# Designing a minibinder for a Marinobacterium carrier domain-containing protein

Target, the carrier domain-containing protein: MNETAKNSEQILAILKRELGNIAPEADLDALEPSLDVREELDIDSFDFVRYIAAVCETLETDVPEQDYIEFSTLERAQRYLLR

Starting binder, 69 residues: SNPRDWTEEELLAALKYIFGLIRYYKRLEAEVEGDEDKEEIRRIIEELKEINRFRRNIYKEKLAEKRAQ

The predicted pose of the binder on its target:
Amino acid sequence: MNETAKNSEQILAILKRELGNIAPEADLDALEPSLDVREELDIDSFDFVRYIAAVCETLETDVPEQDYIEFSTLERAQRYLLR
Amino acid sequence: SNPRDWTEEELLAALKYIFGLIRYYKRLEAEVEGDEDKEEIRRIIEELKEINRFRRNIYKEKLAEKRAQ
């Protein structure tokens, strides 16, 4: 496994873990990565911002508010964070 | 009964049950053809979401209390 694929897998795991902290009832391994997490998990804007903040804290990175839309799906968030 | 009196395990089970119902009704909404039937299903989904929003907050409170002990 090359470093890019390893980082991609690690980022996805962190995204799923933090979403699970917001919506503990969700089956995150069954969540299709292209689907909107707010709609699928019924997450309000407060919880959505908390999710992004927790991911940023874990990865020691900053995400400007204008980029929060990239976290609408798992696959967009994963791609954004790999950049 | 009052969800505040439930254990964390009972709350999580109830949350998962409602989440499954929401997924079921979302599939049903896609299969029915009438706009009136679709709107009724959407109302059911919104009621289920409200129940789970309330219970999800209680569940998180109980987990936070347990970890503080």
């Amino acid at each position: 496994m090359n470093e890019t694929a390893k980082n991609s897998e690690q980022i996805l795991a962190i995204l799923k873990r933090e979403l699970g902290n917001i919506a503990p009832e969700a089956d995150l391994d069954a969540l299709e990565p292209s689907l909107d997490v707010r709609e699928e998990l019924d997450i309000d804007s407060f919880d959505f911002v908390r999710y992004i903040a927790a991911v940023c804290e874990t990865l020691e990175t900053d995400v400007p508010e204008q980029d929060y839309i990239e976290f609408s799906t798992l696959e967009r968030a994963q791609r954004y964070l790999l950049r | 009964s009052n969800p505040r009196d439930w254990t964390e395990e009972e709350l999580l089970a109830a949350l998962k049950y409602i989440f499954g119902l929401i997924r079921y009704y979302k599939r049903l909404e896609a299969e029915v053809e009438g706009d009136e039937d679709k709107e009724e299903i959407r109302r059911i989904i919104e009621e289920l979401k409200e129940i789970n929003r309330f219970r999800r907050n209680i569940y998180k409170e109980k987990l936070a209390e347990k970890r503080a002990q």

The site is acidic and lies largely in loops. One stretch of the target presents Ile22, Pro24 and Glu25, and another runs from Glu39 to Asp42. The binder meets them with two helices.

All structures and outcomes here are computed, not measured. Each step makes one or more swaps in the binder and is compared with the reference, the best design so far.

## Step 1

Problem: Classify the predicted effect of K49N, R56N and K60E on binding as increased, decreased or unchanged.

Solution: Greatly decreased. In the reference, binder Lys49 lies against target Asp42, while binder Arg56 pairs with target Glu25 and, like Lys60, hydrogen-bonds to the target backbone. The variant cannot be placed reliably. Removing three positive charges and adding a negative one probably suits this acidic site poorly.

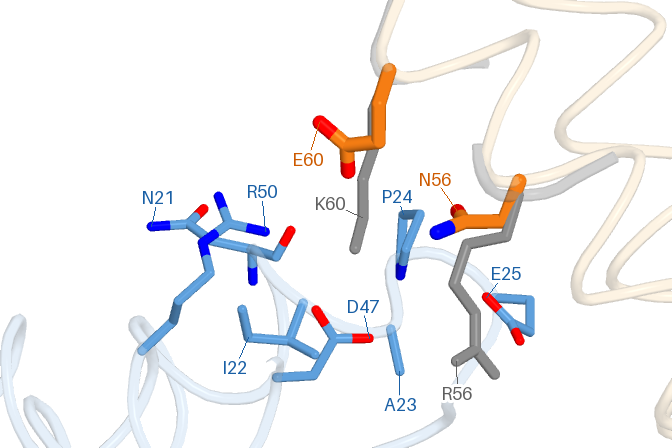
R56N and K60E overlaid on the earlier pose near target Ile22 and Glu25, with old side chains gray, new ones orange and target residues blue. In every panel, a dashed line is a polar contact in that particular model; the description keeps to bonds found in a majority of the models.

## Step 2

Problem: Is the K26Y variant predicted to be the better binder?

Solution: No, predicted worse. Binder Lys26, on helix 1, hydrogen-bonds to the backbone of target Glu39. Tyrosine finds no lasting partner, suggesting that its rigid ring cannot stand in for a flexible, charged side chain.

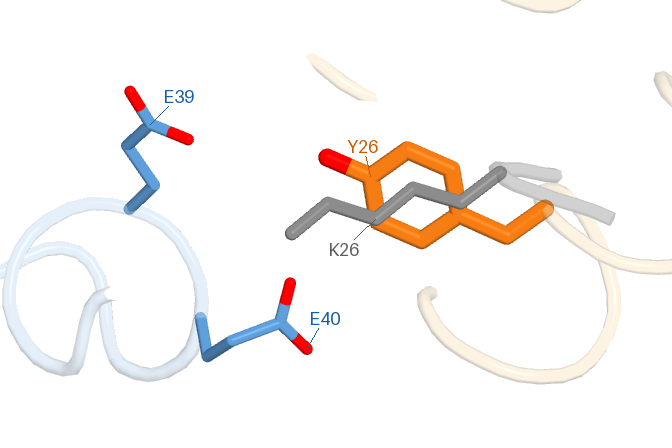
K26Y beside target Glu39 and Glu40.

## Step 3

Problem: What is the expected affinity change for F19Y?

Solution: An increase, and this variant becomes the reference. On binder helix 1, Phe19 rests against target Glu25, Ala26 and Leu41, and tyrosine keeps the first two. Its hydroxyl may suit the polar surroundings, but the contacts do not explain the gain.

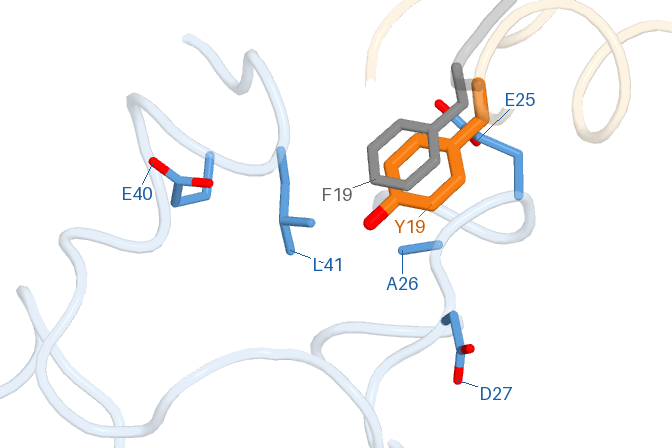
F19Y among target Glu25, Ala26 and Leu41.

## Step 4

Problem: Does N52Q strengthen or weaken the modelled complex?

Solution: It weakens it greatly. Binder Asn52, on helix 2, only grazes target Glu25, whereas the longer glutamine hydrogen-bonds to it. That leaves the loss unexplained: an added hydrogen bond does not guarantee a better design.

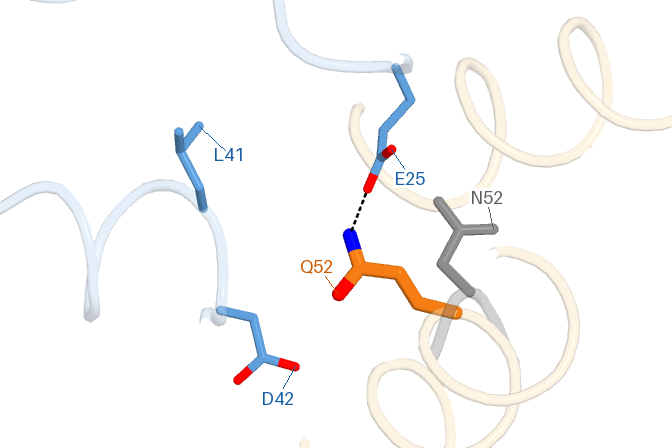
N52Q near target Glu25, Leu41 and Asp42.

## Step 5

Problem: Say whether the variant with Y19L, R56F, Y59F and K60F gains or loses predicted affinity.

Solution: It loses heavily, and no dependable binding arrangement emerges. In the reference, binder Tyr19 and Tyr59 cover the target's Pro24 to Ala26 loop, while binder Arg56 and Lys60 form salt bridges with target Glu25 and Asp47, respectively. Phenylalanine can make neither bridge, a plausible cause, though the swaps cannot be separated.

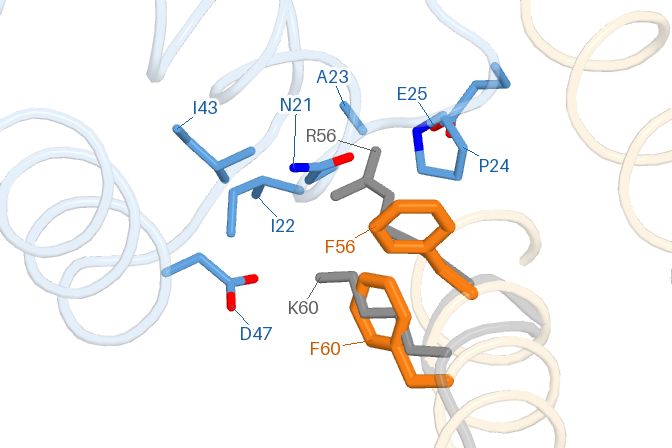
R56F and K60F overlaid on the earlier pose near target Ile22, Glu25 and Asp47.

## Step 6

Problem: With L12I, L15M, K49F and R56Q, is predicted binding increased, decreased or unchanged?

Solution: Sharply decreased. Binder Ile12 and Met15 preserve their positions' contacts, while Phe49 stays against target Asp42 but gives up a salt bridge to target Glu39. Binder Gln56 hydrogen-bonds to target Glu25 and the Ile22 backbone, yet lacks arginine's charge and its bonds to the target backbone at Leu41 and Asp42. Binder Lys60 also lets go of target Ile22. These losses seem to outweigh a new bond from binder Tyr19 to the backbone of target Glu40.

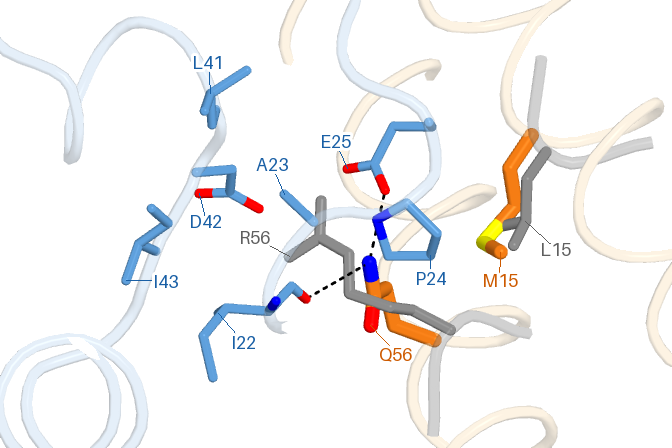
R56Q and L15M near target Glu25, Leu41 and Asp42.

## Step 7

Problem: Are L12M, K16R, R53I and Y59L predicted to make a better binder?

Solution: No, predicted far worse, with no trustworthy placement. In the reference, binder Leu12 and Tyr59 touch target Pro24, binder Lys16 touches target Glu25, and binder Arg53 pairs with target Asp42. Isoleucine cannot keep that salt bridge, which may be part of the cost.

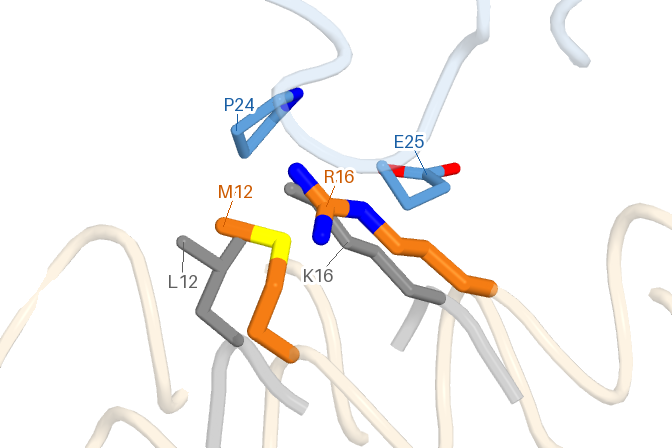
K16R and L12M beside target Pro24 and Glu25.

## Step 8

Problem: What affinity change is expected from L15M, L21E, K49F and R55Y?

Solution: An increase, so all four join the reference. Binder Met15 touches target Pro24 and Glu25, where leucine reaches only Glu25. Binder Phe49 keeps contact with target Asp42 but loses the Glu39 salt bridge. Binder positions 21 and 55 have no lasting contacts before or after. Elsewhere, binder Asn52 gains a hydrogen bond to target Glu25, and binder Arg56 leaves target Pro24.

No single swap can take the credit. However, L15M and K49F also appear in step 6, which points to R56Q or L12I as the trouble there.

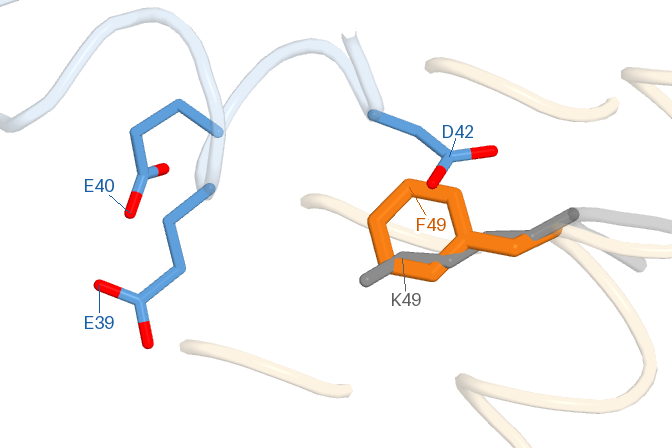
K49F near target Glu39, Glu40 and Asp42.

## Step 9

Problem: Do Y24E, K26L and E47G strengthen or weaken the modelled complex?

Solution: They weaken it greatly. Binder Leu26 cannot keep lysine's salt bridge to target Glu40. The binder shifts, and its Tyr19 loses contact with target Asp27. Binder positions 24 and 47 do not engage the target, so the lost charge pair is a likely contributor, although indirect effects remain possible.

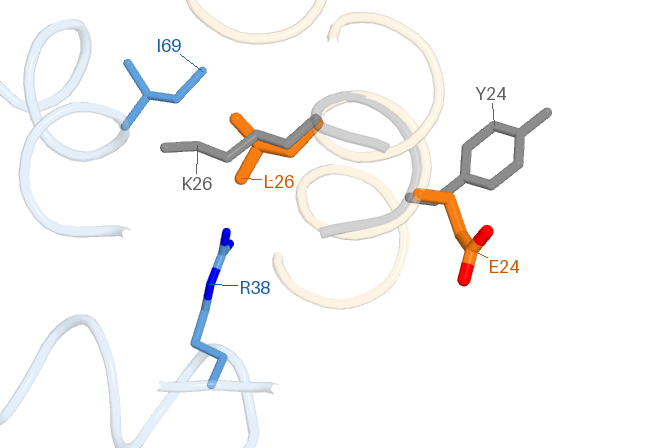
K26L and Y24E near target Arg38 and Ile69, with the old binder overlaid on the new pose.

## Step 10

Problem: Say whether predicted affinity is gained or lost with K16H, R53K and R56N.

Solution: Much is lost, and the binder's position becomes uncertain. In the reference, binder Lys16 and Arg56 meet target Glu25, and binder Arg53 pairs with target Asp42. Lysine preserves the charge at 53, but the short, neutral Asn56 is unlikely to span Glu25 and the target backbone at Leu41 and Asp42 as arginine does.

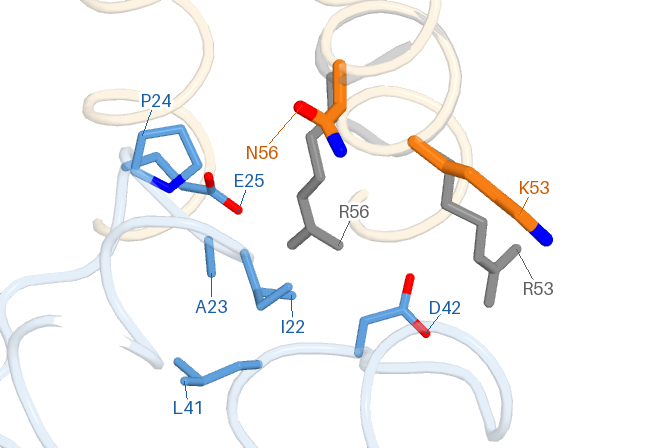
R56N and R53K overlaid on the earlier pose near target Glu25, Leu41 and Asp42.

## Step 11

Problem: Classify predicted binding after K16L as increased, decreased or unchanged.

Solution: Greatly decreased. Binder Lys16, on helix 1, lies against target Glu25, and this swap alone leaves no convincing complex. Even without a salt bridge, a positive charge near that acid may matter.

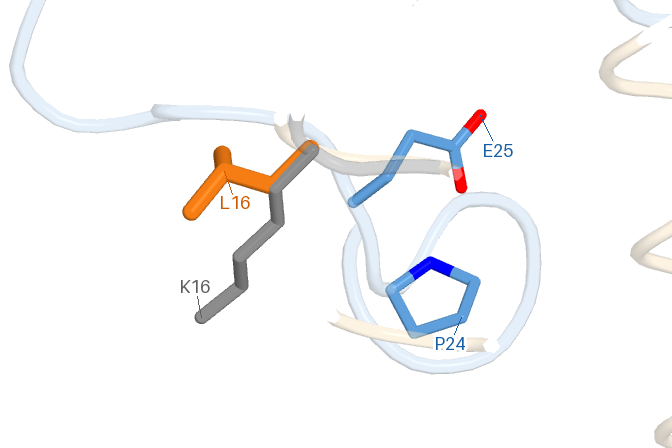
K16L overlaid on the earlier pose beside target Pro24 and Glu25.

## Step 12

Problem: Is the variant with I22T, R43E and E47G predicted to bind better?

Solution: Yes, predicted better, and it becomes the reference. None of these binder positions (22 on helix 1, the others on helix 2) holds a contact with the target before or after. Binder Arg23, however, gains a hydrogen bond to the backbone of target Glu40, so the benefit is probably indirect.

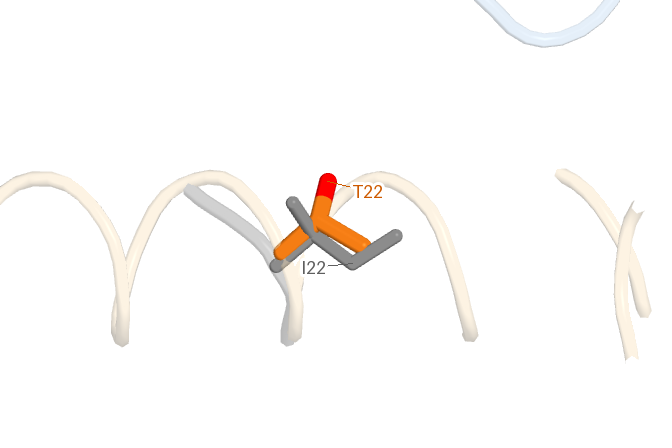
I22T, with no target residue close enough to draw.

## Step 13

Problem: What is the expected affinity change for K26Y, F49L and Y59W?

Solution: A decrease. Binder Leu49 and Trp59 still touch target Asp42 and Pro24, respectively, but binder Tyr26 forfeits the salt bridge to target Glu40 and only brushes Glu39. Binder Arg53 also loses its snug fit against target Asp42, and binder Lys60 its bond to target Ile22. Step 2 suggests that K26Y bears some of the blame.

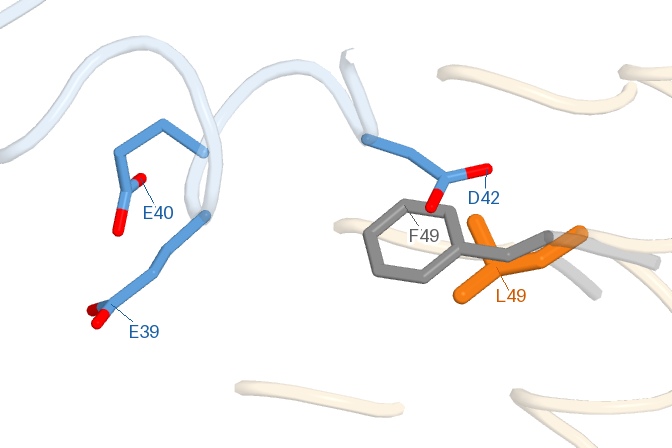
F49L near target Glu39, Glu40 and Asp42.

## Step 14

Problem: Do K26R, E29L, N57G and K60P strengthen or weaken the modelled complex?

Solution: They weaken it. The binder shifts, and its residues 23 and 26 pair with target Asp42 instead of Glu40. Binder Pro60 loses lysine's links to target Ile22 and Asp47. Binder positions 29 and 57 make no lasting contacts, though glycine and proline may destabilize helix 2.

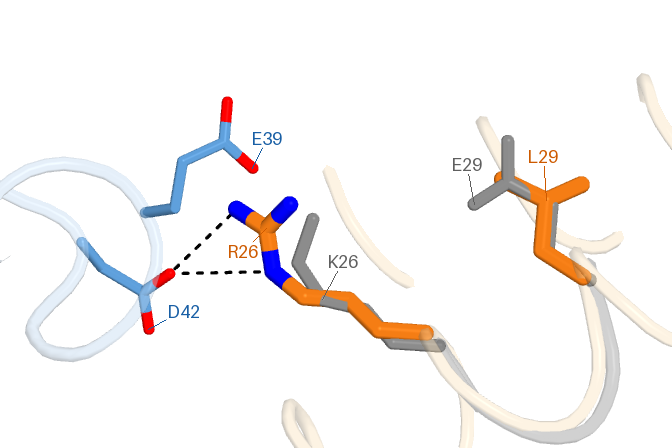
K26R and E29L near target Glu39 and Asp42, with the old binder overlaid on the new pose.

## Step 15

Problem: Say whether the variant with R23Y, K26N, F49R and K60I gains or loses predicted affinity.

Solution: It loses a great deal and cannot be positioned with confidence. The swaps remove the binder side chains behind two salt bridges to target Glu40 and one to target Asp47. Arginine at binder position 49, where phenylalanine touches target Asp42, apparently cannot compensate.

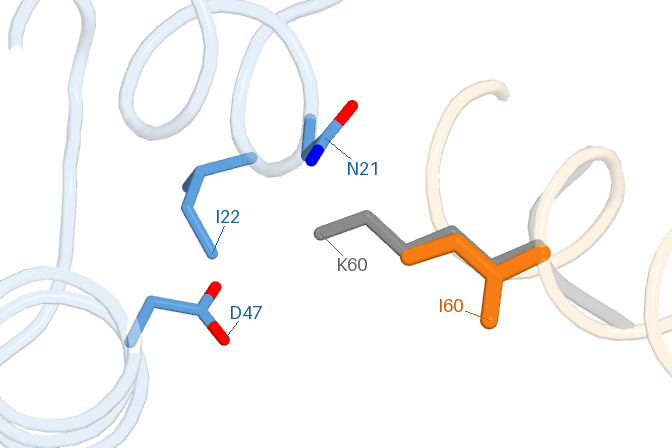
K60I overlaid on the earlier pose near target Asn21, Ile22 and Asp47.

## Step 16

Problem: With K16L, Y19Q and K60E, is predicted binding increased, decreased or unchanged?

Solution: Greatly decreased, with no reliable complex. K16L alone has that effect in step 11. In addition, Y19Q removes a ring that touches target Glu25, Ala26, Asp27 and Leu41, and binder Glu60 would probably repel target Asp47.

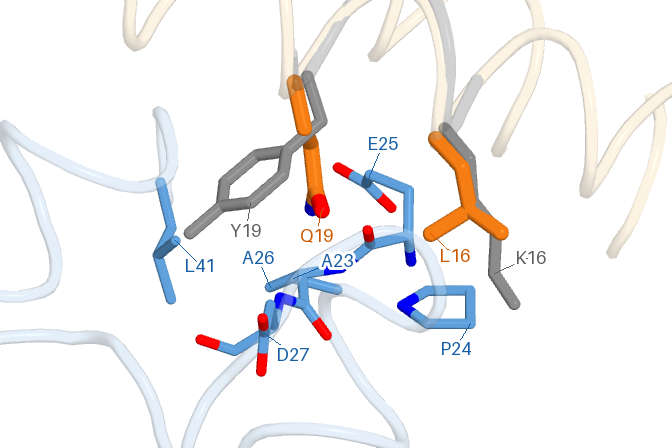
Y19Q and K16L overlaid on the earlier pose near target Glu25, Asp27 and Leu41.

## What this target wants

The best design comes from step 12 and is predicted to bind far better than the start. It carries L15M, F19Y, L21E, I22T, R43E, E47G, K49F and R55Y.

Final binder: SNPRDWTEEELLAAMKYIYGETRYYKRLEAEVEGDEDKEEIREIIEGLFEINRFYRNIYKEKLAEKRAQ

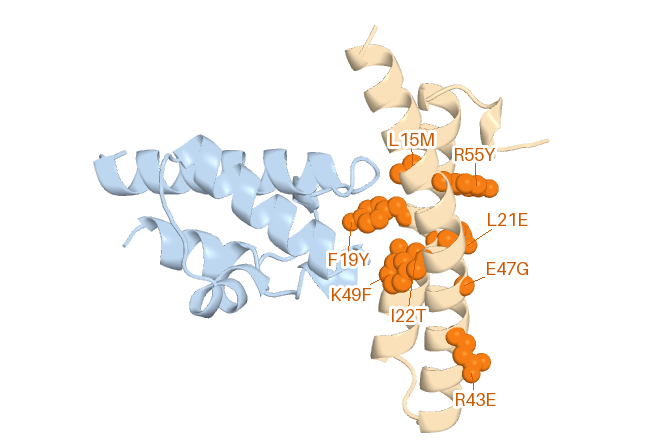
The final complex, with the target pale blue, the binder pale orange and side chains changed from the start as orange spheres.

The predictions favor long, positive binder side chains facing the target's acids: Arg23 and Lys26 at Glu40, Arg53 at Asp42, Lys60 at Asp47, and Lys16 and Arg56 at Glu25. Binder Arg23, Arg56 and Lys60 also hydrogen-bond to the target backbone. Single swaps support Lys16 and Lys26, while the case for the others rests on contacts and grouped swaps.

Around the target's Pro24 to Asp27 loop, the favored binder offers nonpolar and aromatic surface through Leu12, Met15, Tyr19 and Tyr59. Its Phe49 lies against target Asp42, and its short Asn52 is preferred to glutamine beside target Glu25.

The predictions argue against neutralizing or reversing the binder's charges at these acids, or trading them for hydrophobic bulk. Position 49 is the exception, as it gives up its lysine in an improved design.